# Refining a minibinder against a TauD/TfdA-like protein

The target is a bacterial TauD/TfdA-like domain-containing protein. Its binding site, built mostly from loops and helices, mixes aromatic side chains with positively charged ones.

Target sequence: MTTQAPQLRPLGAALGTEALGIDLSKPLEDGIFAWIQGVFAEHPVLVFRDQDVGAAELAAFGRRFGTPRPHALIKYRHADCPEVSWLTNVDETGKTDWYGVKRATDWHTDSTYEDTLPLLAMLHAKEVPSEKGGTMFADMGAAFEALPEARKQLLSGLTGLHGRSTGPAGERLYGDDKGVTEKKYQEVPWPAVTRHPVTGRPILFVNPMHTHGFVGMKREEAWPLIEELAEHATQERFVYYHRWRVGDVLMWDERATMHRGAGDYRPNERRIMLRTIVYLN

The starting 90-residue minibinder: MEPELVARLERELEDGDELVVELSRLGDNIIITVYLNGKKVASLEISLTEDYEERVFDLFNRIFGDPDEELDQLEVYDEVVKMLEKIKER

Co-folded model of the target and the binder:
Amino acid sequence: MTTQAPQLRPLGAALGTEALGIDLSKPLEDGIFAWIQGVFAEHPVLVFRDQDVGAAELAAFGRRFGTPRPHALIKYRHADCPEVSWLTNVDETGKTDWYGVKRATDWHTDSTYEDTLPLLAMLHAKEVPSEKGGTMFADMGAAFEALPEARKQLLSGLTGLHGRSTGPAGERLYGDDKGVTEKKYQEVPWPAVTRHPVTGRPILFVNPMHTHGFVGMKREEAWPLIEELAEHATQERFVYYHRWRVGDVLMWDERATMHRGAGDYRPNERRIMLRTIVYLN
Amino acid sequence: MEPELVARLERELEDGDELVVELSRLGDNIIITVYLNGKKVASLEISLTEDYEERVFDLFNRIFGDPDEELDQLEVYDEVVKMLEKIKER
């Protein structure tokens, strides 16, 4: 009956940290949960290996932080726990689910086009490809810190405009090249530079999927800037490639990162995760 | 050689648009033609012997955009794939 104190182990150079000695299948003592909260503030991508949990346990862990929200597409909600959804490249008949294969394969931050922002999200790996099939994360705090001072000053005065899939990357994936459908662009405003609510550190809050402009800036100027910032922030030195293992629970800070699926696995290899996205109460 | 219409899907979308998808056989291939409100907006030529589902999915992604808000896209895609499977079984 000897228990070890929780410990940290680096997984990547600047991002990606494993939390050891924690069993998410059981209710967490308040002291252990407080430790997790403190660690997460400093390590915005946190991994718990070898977790034998289902949707109910994942949702319960999420509820310690805030309110998990059901996926918009009912088809992907977990039948017994709608606060949790399937991220899957196979449908109920065993055929390839191309939505699952092609979603989230470019750099983004979730839900920046909504008037409330998620706090964090989690993935729990149930089945993984034999090789590759990772998820990539960019440290947007480190990316901002590395910018030239002139860029930091410019960005600190800017308000970004967000709409679902209307940024440069979103237009590449979902744009209507022939004018078939005229999209009404949302203009949800967020500062281009935010501050982490716990650490106070500035964070670059621009993503190429959903950021389509800046208040008072013409598109001809804004789009090259968004692309420049995305290229900067996704340099190898800011990026962590998470190599999934069955039983991983990975939690990431939506306020401090961009992420994407690596898109580097064969679609006929099964890649099945449980997913939840958690908002503040 | 002229395409022969072999299947047709008609659907009113949530926004009130009228969607028509026609599948026509041309030799060893199927031509998928999509109309919105009577106007041709896209087409795709596939072989029933290839793994065509990805290409059909990409067709509807370009027409509908991001599927996260619209169940119409996923339902139309599913129906068209079922229609293609029926044609292949003959």

All structures and effects on binding here are computed predictions, not measurements. Each step alters the reference, the best design so far. Changes always refer to the binder, and target residues are labelled as such.

## 1. D66P+Q73L

Binder loop residue Asp66 rests against target Tyr174, while Gln73, in the binder's second helix, has no stable partner. Swapped into the reference, D66P+Q73L boosts predicted binding and is kept.

Pro66 still meets that tyrosine and binder Leu73 remains unengaged, but the pose shifts and binder Asp68 loses its hydrogen bond to target Tyr99. Proline may help by stiffening the loop.

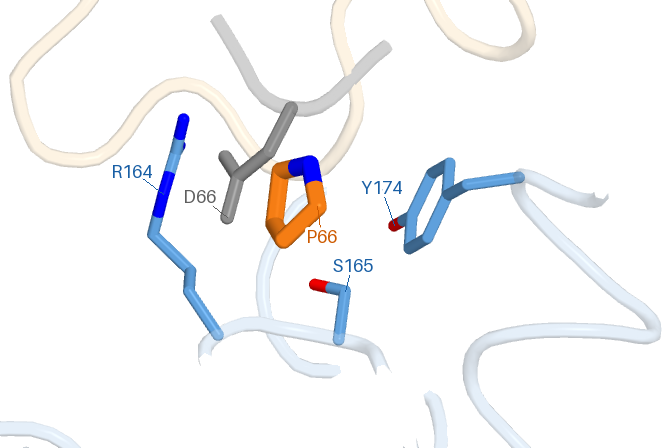
D66P, with the old side chain gray, the new one orange and target Arg164, Ser165 and Tyr174 blue. Each close-up shows one of several predicted models, with close polar atoms joined by dashes; the text follows the consensus of the predictions, so the two can differ.

## 2. V41L+P67M

Binder strand residue Val41 touches target Val180; Pro67 makes no lasting contact. With V41L+P67M applied, binding is presumably much reduced, and the pair is discarded.

The binder can no longer be placed reliably, so contacts cannot explain the loss.

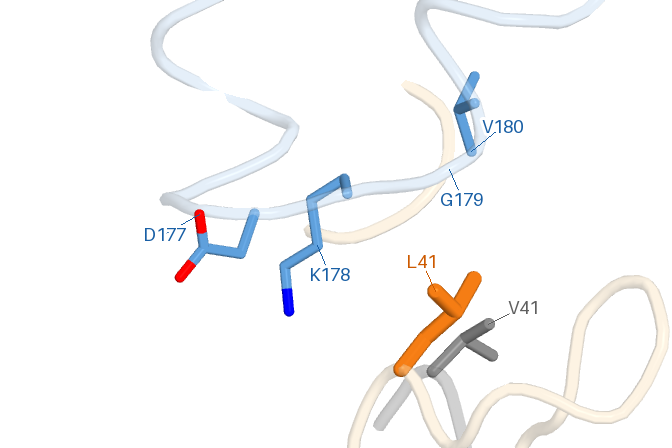
V41L beside target Lys178, Gly179 and Val180.

## 3. N61F+E69D

Asn61, in the binder's first helix, grazes target Tyr174, and binder Glu69 lacks a partner. N61F+E69D helps predicted binding and joins the reference.

Phe61 lies against target Lys102, Asp69 stays free, and binder Arg62 loses its salt bridge to target Asp177. The ring may help by covering the lysine's hydrocarbon stem.

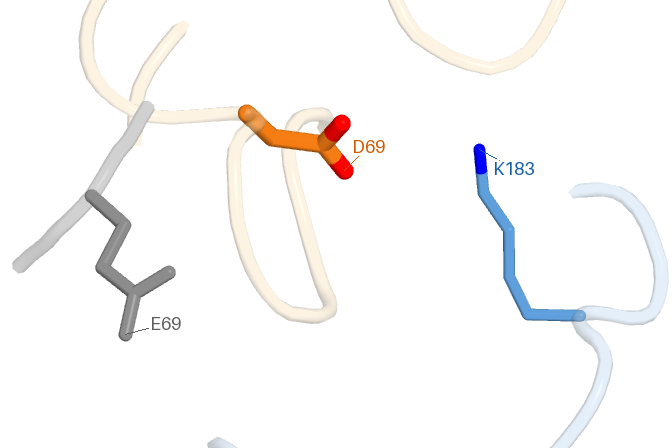
E69D near target Lys183, with the old binder overlaid on the new pose.

## 4. F57Y+E70F

Binder Phe57 nestles against target Trp98, Tyr99 and Lys102. Binder Glu70 touches target Leu73, hydrogen-bonds to Tyr99 and pairs with Arg164. In the reference, F57Y+E70F severely impairs modelled binding and is dropped.

The pose shifts. Tyr57 keeps the same neighbours, while Phe70 meets target His71, Leu73 and Tyr99. Losing the acid's polar bonds is a plausible cause, though the added hydroxyl could also contribute.

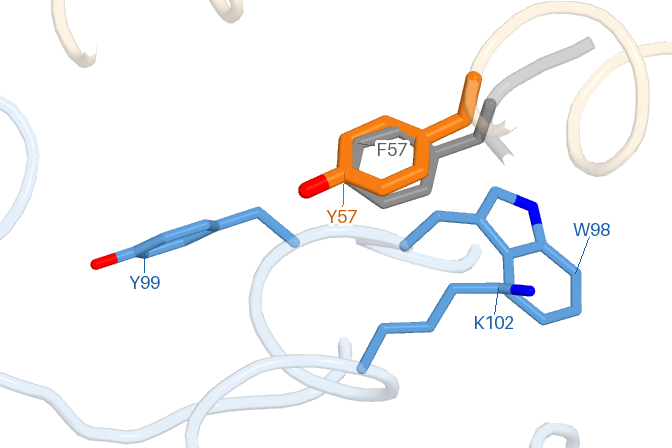
F57Y beside target Trp98, Tyr99 and Lys102.

## 5. K40R+I63A

Binder Lys40 has no regular contact, and Ile63, in the first helix, brushes target Tyr174. With K40R+I63A applied, predicted binding is reduced, so the reference stands.

Arg40 remains unengaged and Ala63 just reaches target Lys178. Contacts gained elsewhere leave the decline unexplained; perhaps alanine supports the binder's own packing less well.

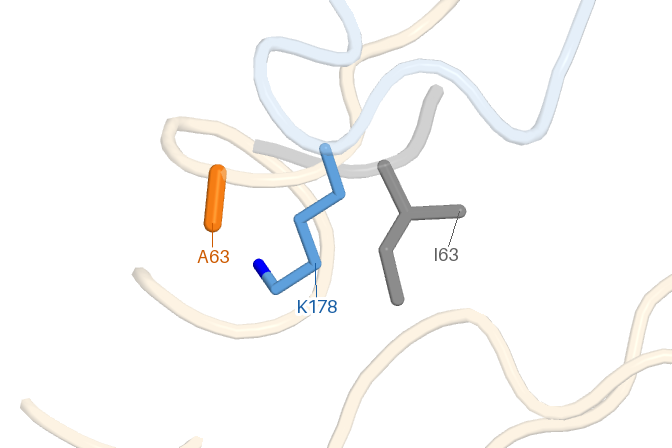
I63A near target Lys178, with the old binder overlaid on the new pose.

## 6. L36I+L74V

Binder strand residue Leu36 skims target Thr181, and binder Leu74 leans on target Tyr99. L36I+L74V is predicted to help binding and is carried forward.

Val74 touches both target Leu73 and Tyr99. Binder Ile36, Leu13 and Asp17 gather around target Tyr174, with Asp17 adding a hydrogen bond. Enclosing this tyrosine probably contributes, though neither change is tested alone.

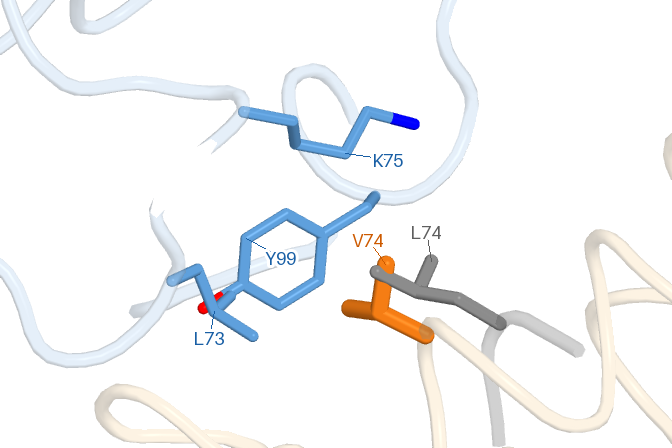
L74V beside target Leu73, Lys75 and Tyr99.

## 7. P67A+D78E

Binder Pro67 now sits against target Tyr99 and Arg103, and binder Asp78 forms a salt bridge with target Lys75. Swapped in, P67A+D78E hardly alters predicted binding and is not retained.

Ala67 moves to target Arg164, and Glu78 preserves the bridge. Binder Asp68 gains a bridge to target Arg275, but other nearby contacts disappear, so gains and losses may cancel.

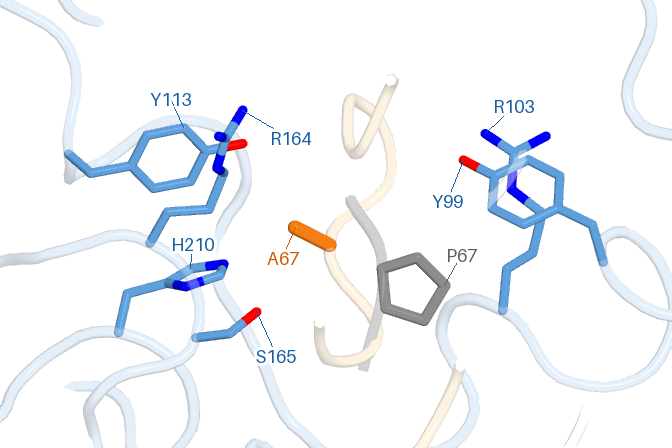
P67A among target Tyr99, Arg103 and Arg164.

## 8. P67A+E70D

Binder Pro67 again starts against target Tyr99 and Arg103, while binder Glu70 pairs with target Arg164. With P67A+E70D applied, binding is presumably enhanced, and both changes stay.

Ala67 touches target Ser165. Asp70 keeps the salt bridge and lies against the arginine, while binder Asp68 gains hydrogen bonds to target Tyr99 and Arg164. Comparison with step 7 suggests that the shorter acid matters, perhaps by drawing the loop closer.

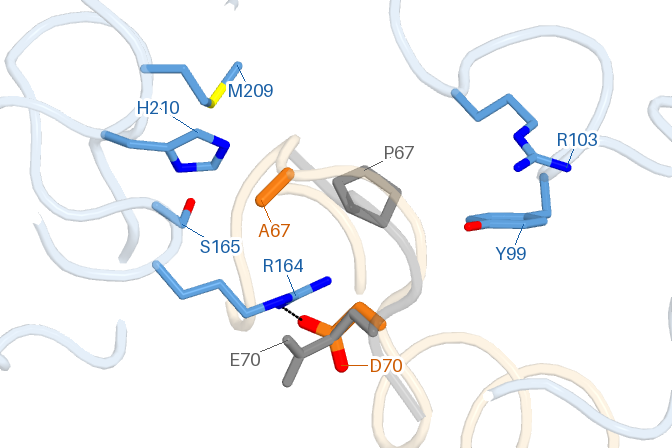
P67A+E70D among target Tyr99, Arg164 and Ser165.

## 9. F57M+L71V

Binder Phe57 contacts target Trp98, Tyr99 and Lys102; Leu71, in the binder's second helix, contacts target Leu73. F57M+L71V helps computed binding and enters the reference.

Met57 retains both aromatic partners, Val71 adds target Ala72, and binder Phe61 reaches target Tyr99. Flexible methionine and compact valine may let both helices settle more snugly.

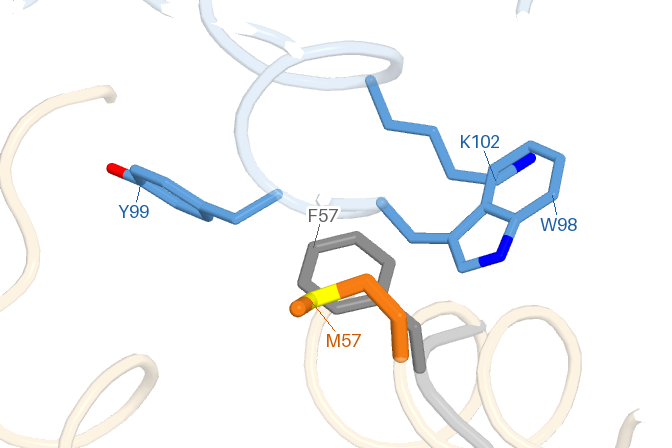
F57M beside target Trp98, Tyr99 and Lys102.

## 10. E4K+A67P

Binder Glu4 has no stable partner, whereas Ala67 touches target Arg164, Ser165 and Met209. Introduced into the reference, E4K+A67P impairs predicted binding and is set aside.

Lys4 stays unengaged. Pro67 turns to target Tyr99, which loses its hydrogen bond with binder Asp68. The remodelled loop may no longer accommodate proline here, although the charge reversal could also matter.

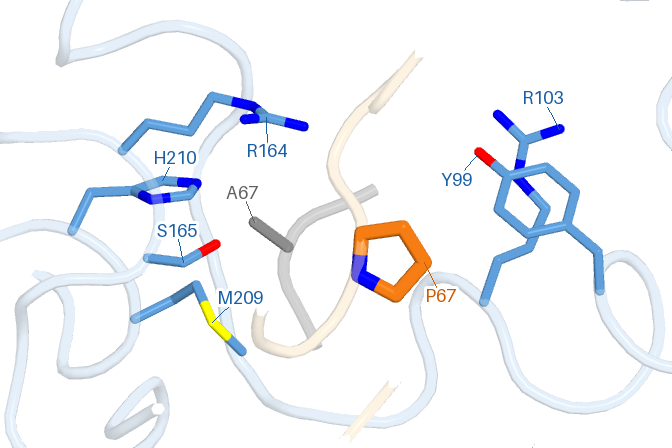
A67P among target Tyr99, Arg164, Ser165 and Met209.

## 11. D17N+E53R

Binder Asp17 hydrogen-bonds to target Tyr174 and Thr181 and pairs with Lys183. Binder Glu53 pairs with target Lys95. With D17N+E53R applied, binding is presumably maintained, and the reference is unchanged.

Asn17 keeps only glancing contacts, while Arg53 lies along target Lys95 and bonds to the Thr96 backbone. New packing elsewhere may offset the lost salt bridges.

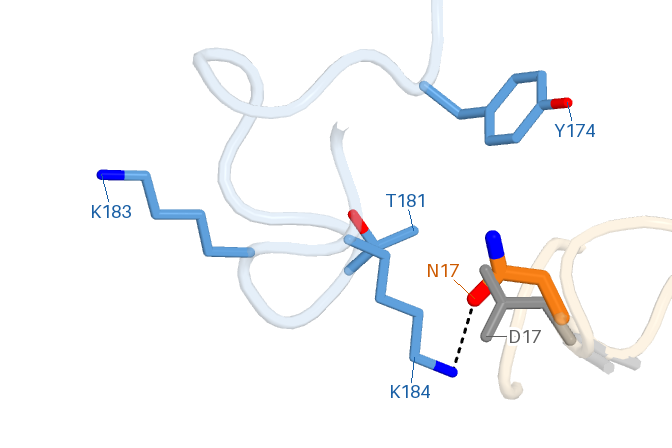
D17N beside target Tyr174, Thr181 and Lys183.

## 12. R62I+G65T

Binder Arg62 shares a backbone hydrogen bond with target Leu173. Binder Gly65 skirts target Ser165 and Gly170 through Arg172. R62I+G65T sharply hurts predicted binding and is rejected.

Ile62 trades the backbone bond for packing. Thr65 bonds to target Ser165 and Gly170, but binder Leu13 and Asp15 release target Tyr174. A side chain replacing glycine may push the surfaces out of alignment.

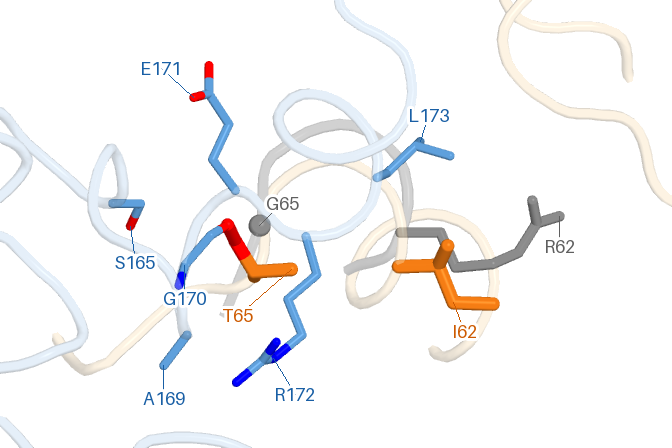
R62I+G65T beside target Ser165, Gly170 and Leu173.

## 13. F64L+P66M

Binder Phe64 lightly touches target Ser165, Arg172 and Tyr174, while binder Pro66 rests on target Gly170 and Met209. Swapped in, F64L+P66M weakens modelled binding and is dropped.

Leu64 only grazes target Arg172; Met66 keeps target Met209 and makes a backbone bond to Ser165. Binder Ile63 loses its backbone bonds to target Leu173 and Tyr174, suggesting that the original residues help shape this segment.

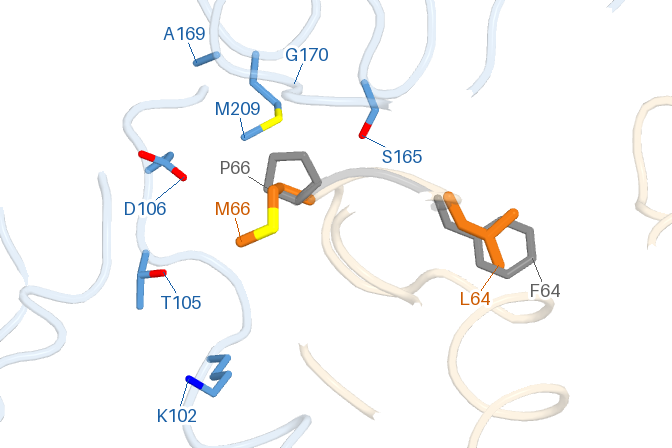
F64L+P66M near target Ser165, Gly170 and Met209.

## 14. G16L+E53T

Binder Gly16 just reaches target Lys183, and binder Glu53 pairs with target Lys95. With G16L+E53T applied, predicted binding holds steady, so the reference remains.

Leu16 finds no lasting partner, and Thr53 hydrogen-bonds to target Trp98. As in step 11, the salt bridge appears replaceable.

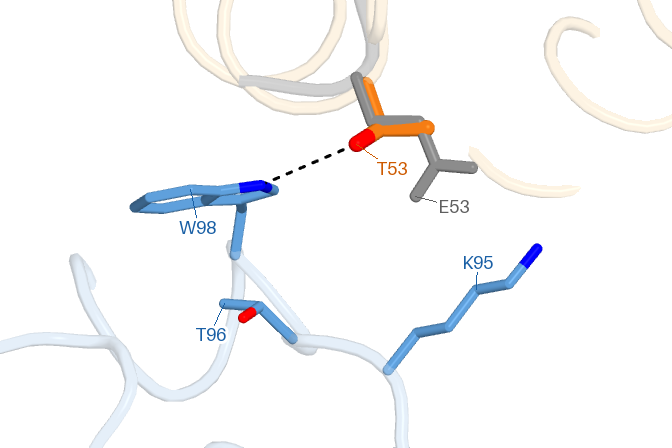
E53T beside target Lys95, Thr96 and Trp98.

## 15. D15S+I63V

Binder Asp15 hydrogen-bonds to target Tyr174 and Lys183, and binder Ile63 bonds backbone to backbone with target Leu173 and Tyr174. D15S+I63V is roughly neutral for predicted binding and is not adopted.

Ser15 bonds to the backbone of target Lys184, and Val63 keeps its bond to target Leu173. New hydrogen bonds nearby may compensate for reduced contact with target Tyr174.

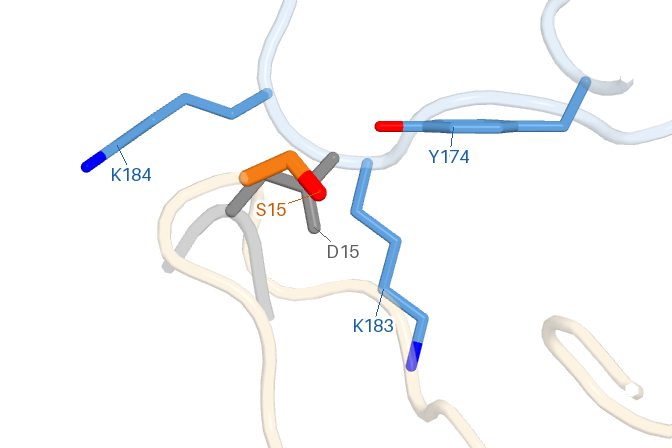
D15S beside target Tyr174, Lys183 and Lys184.

## What this target wants

The best design comes from step 9 and is predicted to bind far better than the start. It carries L36I+F57M+N61F+D66P+P67A+E69D+E70D+L71V+Q73L+L74V.

Final sequence: MEPELVARLERELEDGDELVVELSRLGDNIIITVYINGKKVASLEISLTEDYEERVMDLFFRIFGPADDDVDLVEVYDEVVKMLEKIKER

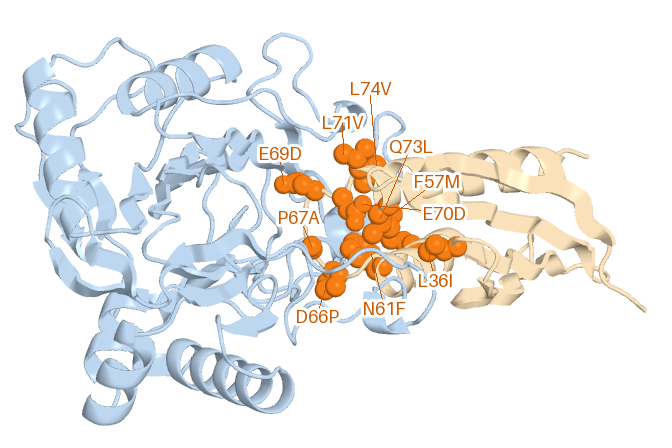
The final complex, with the target pale blue, the binder pale orange and changed side chains as orange spheres.

Because changes came in pairs, individual preferences are inferences. The predictions favor a compact, acidic binder loop: Gly65, Pro66 and Ala67, followed by aspartates at 68–70 facing target Arg103, Arg164 and Arg275.

They also favor hydrophobic packing nearby. Binder Met57 and Phe61 cover the patch around target Trp98 and Tyr99, small valines at binder positions 71 and 74 meet target Leu73, and binder Leu13 and Ile36 flank target Tyr174. Binder acids at 54, 58 and 78 complement target Lys102 and Lys75.

Binder positions 15, 16, 17 and 53 appear tolerant. The predictions argue against bulk at 65, an aromatic replacing the acid at 70, and disturbing the backbone contacts of 62 and 63 with target Leu173.